An arginine in a surface loop marks the site studied here on a molybdenum carrier protein from Planctomycetia. Beside it lie helices bearing a histidine, a leucine and a lysine. The binder is a helical miniprotein of 68 residues. All structures and outcomes described here are computed, not measured.

Target sequence: MLMSLPAKPTSTIKLPAIKIVKRIVSGGQTGVDRTALEVAMAFQIEHGGWCPRGRLAEDGPIPAHFLLQETDSPRYHIRTEWNVRDSDATLILFRNAMSGGTDLTRKFAAQHRKQLLCVDLALGELSEQVVTIRSWLQQHQPAVLNVAGPRASSAPGISLQCREVLASLFRN

Starting binder sequence: MKKYEKLFEKLSEKVTEKILVAYFDFKDSKKQEEFMKKVVKLYEESGGNEKKFDKKVKKYIKEVEKEQ

Predicted structure:
């Protein structure tokens, strides 16, 4: 049943997301950032990313079990740019509108000419959101995926929505 | 943009992010520099008071956005 296709390039074979994405990175902030790291750990995908010097997030110090590297600056915008710069592509999960650091991530992706997908979690069914992300991953094949979105205080409930999307994405 | 990091160190993360989002909306480095010169001037006019500065810079950013 698992017959290899003829000697065509393997890039034409559709891989599950868990085989495409080798490493998930974020800034370790509450909300989308933290959830992405938690999902990576749950699915045994390598995780990492840049965090501010001092490891501070809105809920206090980022727990040490998240394997983040500190930049030389305590400022959020520095590690936000470095996570875009040092990844193959950026996925933004947001709800309704982008603002703050989420919008800045989008600007950095444009500045660094990195592949970007923005998914509004207020739109469409979960299955449609997952299909959109899966198709984008298959098209661009990013080994290092930066995941960004609002902090928990800015979008109540976003962590659960993000977890559902990412878990569904990597489950299959 | 590095020359403005000392200003950003005096500002909250939210105000800094707002300024940078607007800054990167300009496609022309000359307009980016003009924007930041005005931002610095607004900070000076606020006497370093972040709430007063935030109100001024928010108004300025809205004006810039309408010109697009």
């Amino acid at each position: 049943m698992l017959m290899s296709l003829p000697a065509k390039p393997t890039s034409t074979i559709k891989l599950p997301a868990i085989k495409i994405v080798k490493r998930i990175v974020s800034g370790g902030q509450t909300g989308v950032d933290r959830t992405a790291l938690e999902v990576a750990m749950a699915f045994q995908i390598e995780h990492g990313g840049w965090c501010p010097r001092g490891r501070l997030a809105e809920d206090g110090p980022i727990p040490a079990h998240f394997l983040l590297q500190e930049t030389d600056s305590p400022r959020y915008h520095i590690r936000t740019e470095w996570n875009v710069r040092d990844s193959d592509a950026t996925l933004i999960l947001f709800r309704n509108a982008m603002s703050g650091g989420t919008d800045l991530t989008r600007k950095f992706a444009a500045q660094h000419r990195k592949q970007l997908l923005c998914v509004d979690l207020a739109l469409g069914e979960l299955s449609e959101q997952v299909v959109t992300i899966r198709s984008w991953l298959q098209q661009h094949q990013p080994a290092v995926l930066n995941v960004a979105g609002p902090r928990a205080s800015s979008a109540p409930g976003i962590s659960l929505q993000c977890r559902e999307v990412l878990a569904s994405l990597f489950r299959n | 943009m590095k020359k403005y990091e000392k200003l950003f160190e005096k500002l909250s993360e939210k105000v800094t992010e707002k300024i940078l989002v607007a800054y990167f909306d300009f496609k022309d480095s000359k307009k980016q520099e003009e924007f930041m010169k005005k931002v610095v001037k607004l900070y000076e006019e606020s006497g370093g008071n972040e709430k007063k500065f935030d109100k001024k810079v928010k108004k300025y950013i809205k004006e810039v956005e309408k010109e697009q």

The binder's first helix and the loop after it meet the target's Arg75 and His77. Its second helix runs from these residues across the target's Gly100 and Gly101 to Leu104, Lys107 and Phe108. Each round mutates the current lead, initially the starting binder, and is compared with it.

## Round 1: F8Y+L20N

The binder's Phe8, in the first helix, hydrogen-bonds through its backbone to the target's Arg75. Leu20, in the second, rests against the target's His77 and Leu104. With F8Y+L20N in place, predicted binding falls sharply, and the pair is discarded. The model finds no reliable placement for the binder. A polar amide probably suits the surface of Leu104 poorly, but the added hydroxyl at position 8 could also contribute.

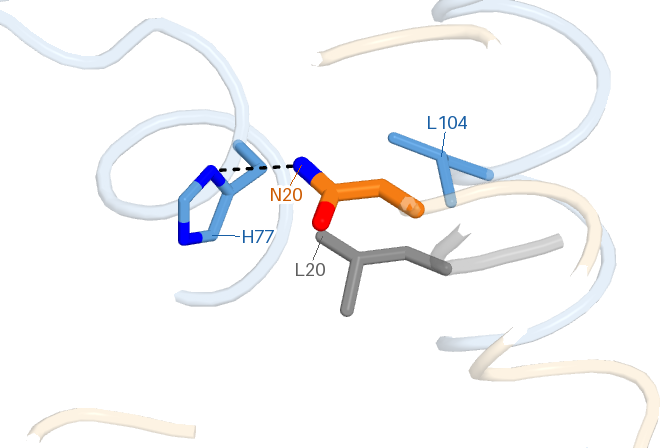
L20N beside the target's His77 and Leu104, with the old side chain in gray, the new one in orange and target residues in blue. Here and below, any dashes link polar atoms that lie close in one sampled model; only those that persist from model to model count as bonds in the text.

## Round 2: V21T

Val21, in the binder's second helix, lies against the target's Asp103 and Leu104. Under V21T, the predicted affinity moves downward, so valine stays. Thr21 only grazes the target's Gly100, Asp103, Leu104 and Lys107. Threonine has nearly the shape of valine but trades a methyl for a hydroxyl, which suggests that nonpolar contact matters here.

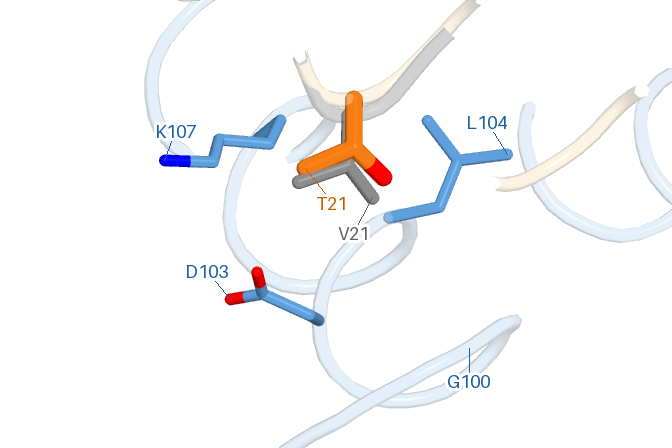
V21T with the target's Gly100, Asp103, Leu104 and Lys107.

## Round 3: E13D

Glu13, at the start of the binder's second helix, leans on the target's Arg75 and Tyr76, forming a salt bridge with the first and a hydrogen bond to the backbone of the second. Predicted binding to the target under E13D is improved, and this variant becomes the current lead. Asp13 keeps both polar interactions and the Tyr76 contact, though it no longer packs against Arg75. The binder's Glu17 also gains contact with the target's Leu104. Being one methylene shorter, aspartate may make the same bonds with less flexibility to lose, and may let the helix settle closer.

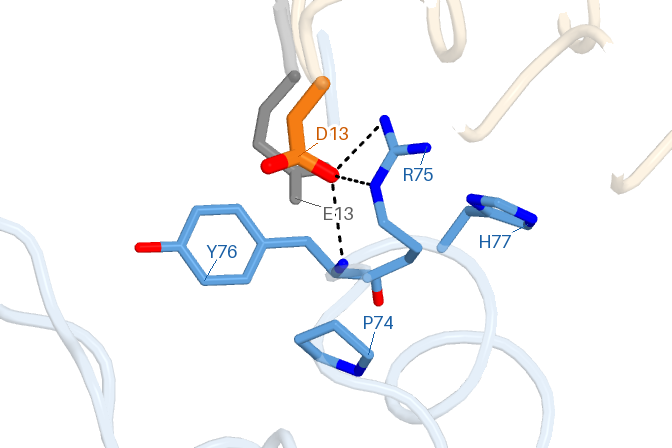
E13D with the target's Pro74, Arg75, Tyr76 and His77.

## Round 4: K18R

Lys18 belongs to the binder's second helix but makes no lasting contact with the target. With K18R in place, predicted binding stays about level, and the mutation is not kept. Arg18 finds no partner either, as seems natural for an exchange of positive side chains away from the contact face.

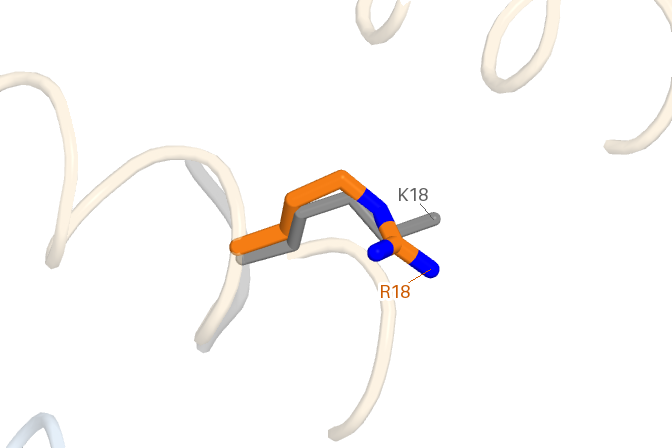
K18R, with no target residue near enough to be drawn.

## Round 5: E9Y+T16V

Glu9, in the binder's first helix, only brushes the target's Arg75. Thr16, in the second, hydrogen-bonds to that arginine and touches the target's His77. Under E9Y+T16V, the modelled affinity moves downward, and neither mutation is retained. Tyr9 lies against Pro74 and Arg75, while Val16 keeps the His77 contact but has no hydroxyl to offer Arg75. The new aromatic contact may fail to repay the lost hydrogen bond and negative charge, although the two effects cannot be separated.

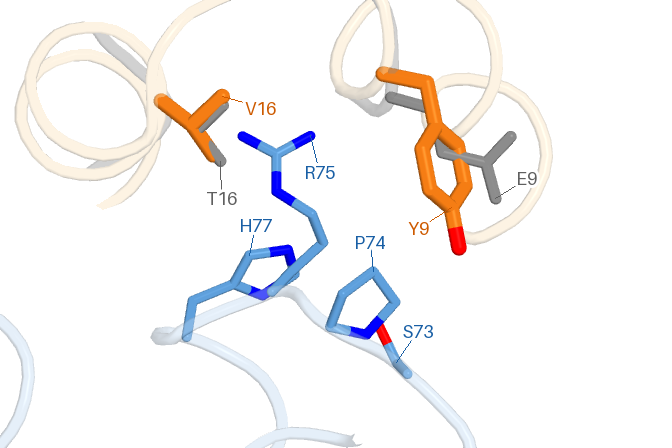
E9Y+T16V with the target's Ser73, Pro74, Arg75 and His77.

## Round 6: S12V+F24L

Ser12, in the loop between the binder's first two helices, makes glancing contact with the target's Arg75. Phe24, in the second helix, nestles among the target's Leu104, Lys107, Phe108 and Gln111. Predicted binding under S12V+F24L is severely impaired, leaving the current lead unchanged. No dependable model of the complex emerges. Leucine may be unable to replace the broad aromatic ring, and a branched valine may crowd the loop; either could account for the result.

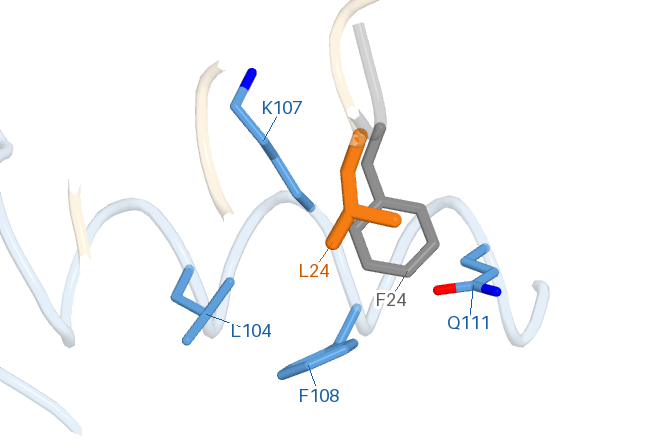
F24L with the target's Leu104, Lys107, Phe108 and Gln111.

## Round 7: E5N+L20F

Glu5, in the binder's first helix, hydrogen-bonds to the target's His77, and Leu20 sits against both His77 and Leu104. With E5N+L20F in place, computed binding falls steeply, and both mutations are dropped. The binder's position is too uncertain for contacts to be assigned. Asparagine may not reach the histidine, and phenylalanine may be too bulky at position 20. Together with round 1, this hints that both size and hydrophobicity matter there, though each round also changes a second residue.

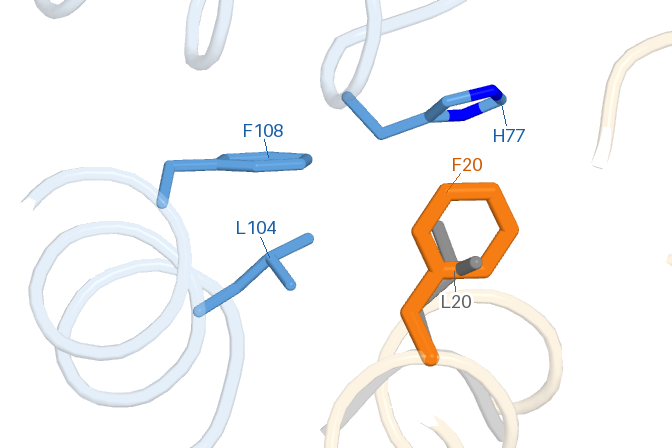
L20F with the target's His77, Leu104 and Phe108.

## Round 8: S12Y

The binder's small loop residue Ser12, which lightly touches the target's Arg75, is now changed alone. Under S12Y, the predicted affinity moves far downward, so serine remains. The binder adopts a different pose, with Tyr12 just skimming the target's Ser99 and Gly100. The original arrangement probably cannot accommodate a bulky residue in this loop, a reading that also fits the valine of round 6.

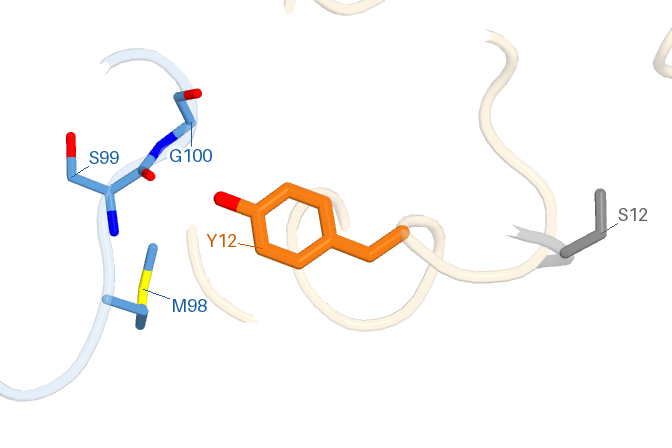
S12Y with the target's Met98, Ser99 and Gly100, the old binder being laid onto the new pose.

## Round 9: F8G

In the current lead, Phe8 makes its backbone hydrogen bond to the target's Arg75 and also rests on His77. Predicted binding to the target under F8G is greatly impaired, and the variant is set aside. Gly8 keeps the backbone bond but loses the His77 contact. The side chain therefore seems important in its own right, whether by covering the histidine or by supporting the first helix, which flexible glycine would tend to loosen.

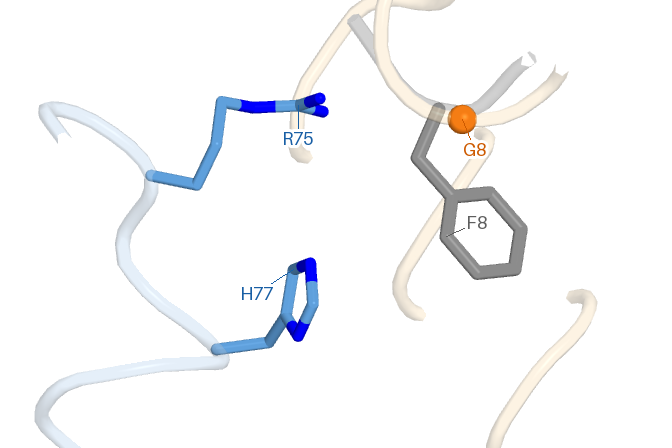
F8G with the target's Arg75 and His77.

## Round 10: D25K

Asp25, in the binder's second helix, forms a salt bridge with the target's Lys107. With D25K in place, predicted binding falls markedly, and aspartate is retained. The bridge is gone, and Lys25 scarcely reaches Lys107. Replacing an attractive pair with two positive charges is the likely cause.

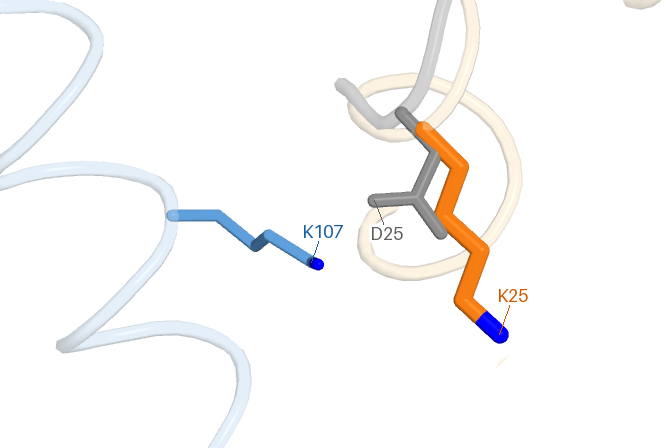
D25K with the target's Lys107.

## Round 11: D13E+V21I

The binder's Asp13 pairs with the target's Arg75, touches Tyr76 and hydrogen-bonds to its backbone, while Val21 contacts the target's Asp103 and Leu104. Under D13E+V21I, the computed affinity moves downward, and the current lead stands. Glu13 restores the contacts of the starting binder, and Ile21 reaches Gly100 as well as valine's partners. The contact gained in round 3 between the binder's Glu17 and Leu104 disappears. Undoing E13D could explain the decline by itself, so the effect of isoleucine remains unclear.

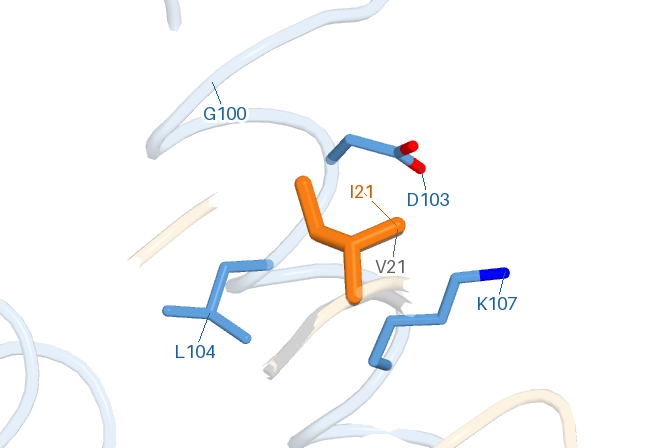
V21I with the target's Gly100, Asp103, Leu104 and Lys107.

## Round 12: E17Q+V21I

Glu17, in the binder's second helix, lies across the target's Gly100, Gly101 and Leu104 and hydrogen-bonds to the Gly101 backbone. Val21 sits one turn along, against Asp103 and Leu104. Modelled binding under E17Q+V21I is strongly impaired, and the pair is not adopted. The pose changes: Gln17 now hydrogen-bonds to the target's Gln111, and Ile21 meets His77 and Leu104. A carboxylate may hold the exposed glycine backbone better than a neutral amide does. The absence of such a shift with isoleucine in round 11 points toward E17Q, without isolating it.

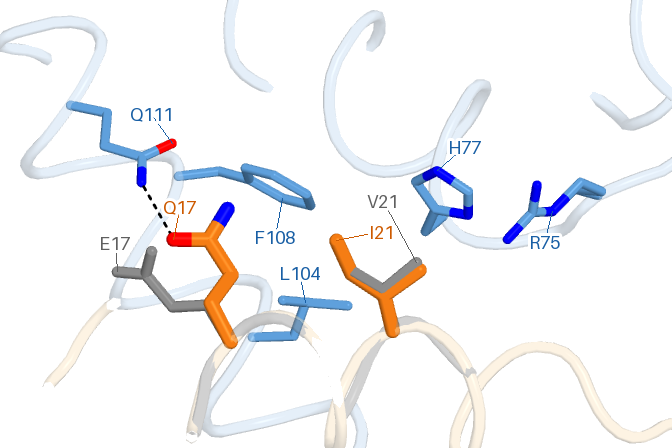
E17Q+V21I with the target's Arg75, His77, Leu104, Phe108 and Gln111, the old binder being laid onto the new pose.

## Round 13: E5R+F8D

The binder's Glu5 and Phe8 both engage the target's His77, by a hydrogen bond and by packing respectively, and the Phe8 backbone bonds to Arg75. With E5R+F8D in place, predicted binding falls a long way, and neither mutation is carried forward. Arg5 makes no stable contact. Asp8 keeps the backbone bond and the His77 contact, adding a salt bridge to Arg75 and a hydrogen bond to His77, while the binder's Glu17 loses touch with Leu104. The new polar bonds apparently cannot offset the removal of the ring, the charge reversal at position 5, or both.

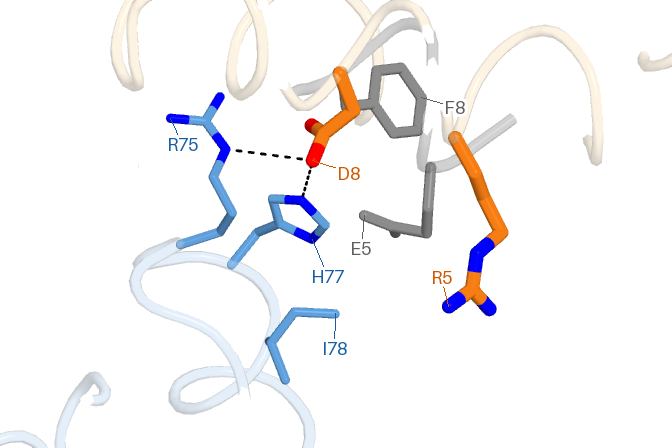
E5R+F8D with the target's Arg75, His77 and Ile78.

## Round 14: T16Y

The binder's Thr16 hydrogen-bonds to the target's Arg75 and sits against His77. Under T16Y, the predicted affinity moves steeply downward, so threonine stays. Tyr16 touches both residues but lacks the hydrogen bond, and the binder's Glu17 no longer packs against Gly101. Valine in round 5 also loses the bond to Arg75, which suggests that this position needs a hydroxyl held close to the backbone. The large ring may additionally displace the helix.

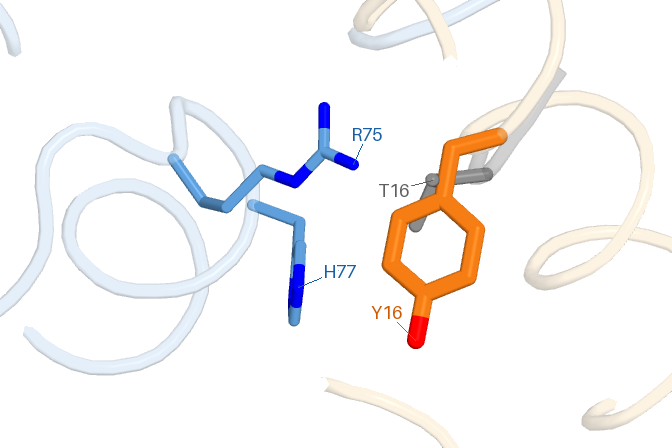
T16Y with the target's Arg75 and His77.

## Round 15: T16E+V21Q

These mutations replace the binder's Thr16, a partner of the target's Arg75 and His77, and Val21, a partner of Asp103 and Leu104. Predicted binding to the target under T16E+V21Q is heavily impaired, and the current lead is kept. The model cannot place the binder with confidence. Although glutamate complements arginine in charge, both new side chains may be too long for positions that lie close against the target. Their separate contributions are unknown.

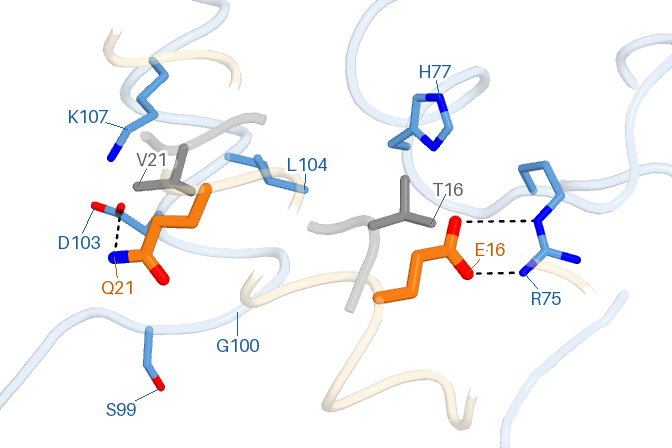
T16E+V21Q with the target's Arg75, His77, Ser99, Gly100, Asp103, Leu104 and Lys107.

## Round 16: V21Q

Glutamine alone now replaces the binder's Val21, next to the target's Asp103 and Leu104. With V21Q in place, predicted binding falls sharply, and valine is again retained. Gln21 hydrogen-bonds to Asp103, touches Leu104 and makes a backbone hydrogen bond with Lys107. Farther off, the binder's Glu9 and Asp13 gain packing against Pro74 and Arg75 respectively, but Phe8 and Thr16 lose their hydrogen bonds to Arg75, and Glu17 leaves Gly100. The longer polar side chain seems to win local bonds at the expense of the wider fit. It could also suffice to explain round 15.

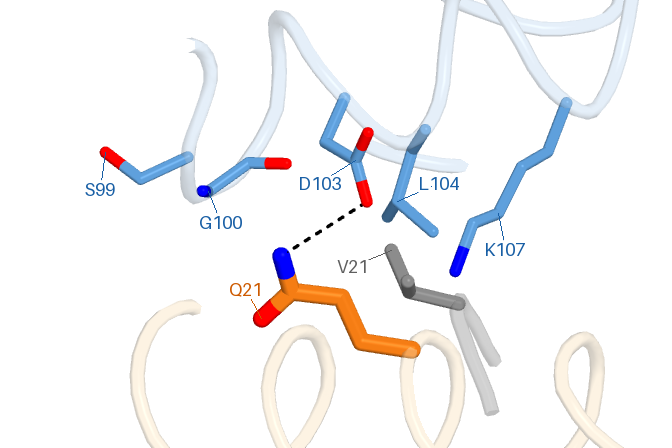
V21Q with the target's Ser99, Gly100, Asp103, Leu104 and Lys107.

## Round 17: K14E+E50K

Neither Lys14, in the binder's second helix, nor Glu50, in its fourth, has a persistent contact with the target. Under K14E+E50K, the predicted affinity moves upward, and this variant becomes the current lead. Glu14 and Lys50 also stay clear of the target, so their contacts do not explain the gain. The swap preserves net charge while making the region facing Arg75 more negative, which might help, but neither mutation is tested alone.

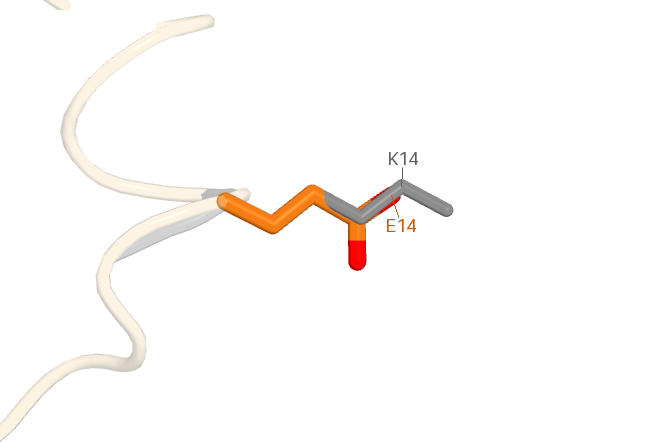
K14E, with no target residue near enough to be drawn.

## The resulting binder

The best design carries E13D+K14E+E50K. Its predicted binding is far better than that of the starting binder, and its interface is modelled with confidence.

Final binder sequence: MKKYEKLFEKLSDEVTEKILVAYFDFKDSKKQEEFMKKVVKLYEESGGNKKKFDKKVKKYIKEVEKEQ

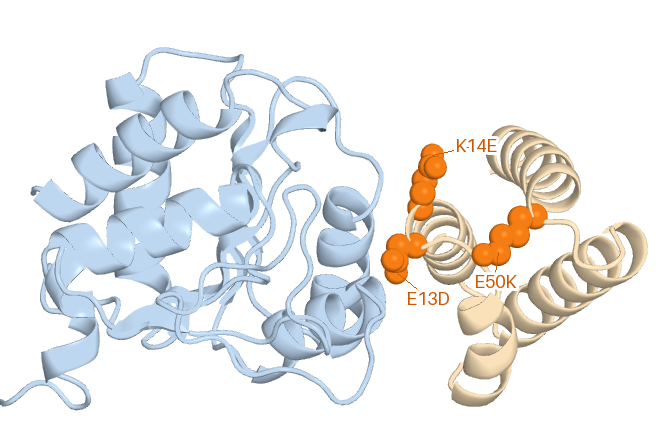
The whole final complex, with the target in pale blue, the binder in pale orange and side chains that differ from the start as orange spheres.

## What the target wants

Around the target's Arg75, the predictions favor short, precisely placed polar groups. The binder's Asp13 supplies the salt bridge and is preferred to glutamate, Thr16 supplies a hydroxyl, and the backbones of Phe8, Leu11 and Ser12 add hydrogen bonds. The target's His77 is met by the ring of Phe8 and the carboxylate of Glu5, as well as by Thr16 and Leu20.

Around the target's Leu104, the models favor a fitted nonpolar face: leucine at binder position 20, compact valine at 21 and an aromatic ring at 24. Acids flank this face, with Glu17 at the target's Gly101 backbone and Asp25 opposite Lys107. Support for positions 5, 17, 20 and 24 is less direct, since each is changed only alongside another residue.

The predictions disfavor bulk at positions 12 and 16, loss of the ring at 8, polar side chains at 21 and a positive charge at 25. Extra hydrogen bonds or salt bridges bring no computed benefit when they come at the cost of existing ones or of the nonpolar fit, whereas rearranging charges outside the interface can help.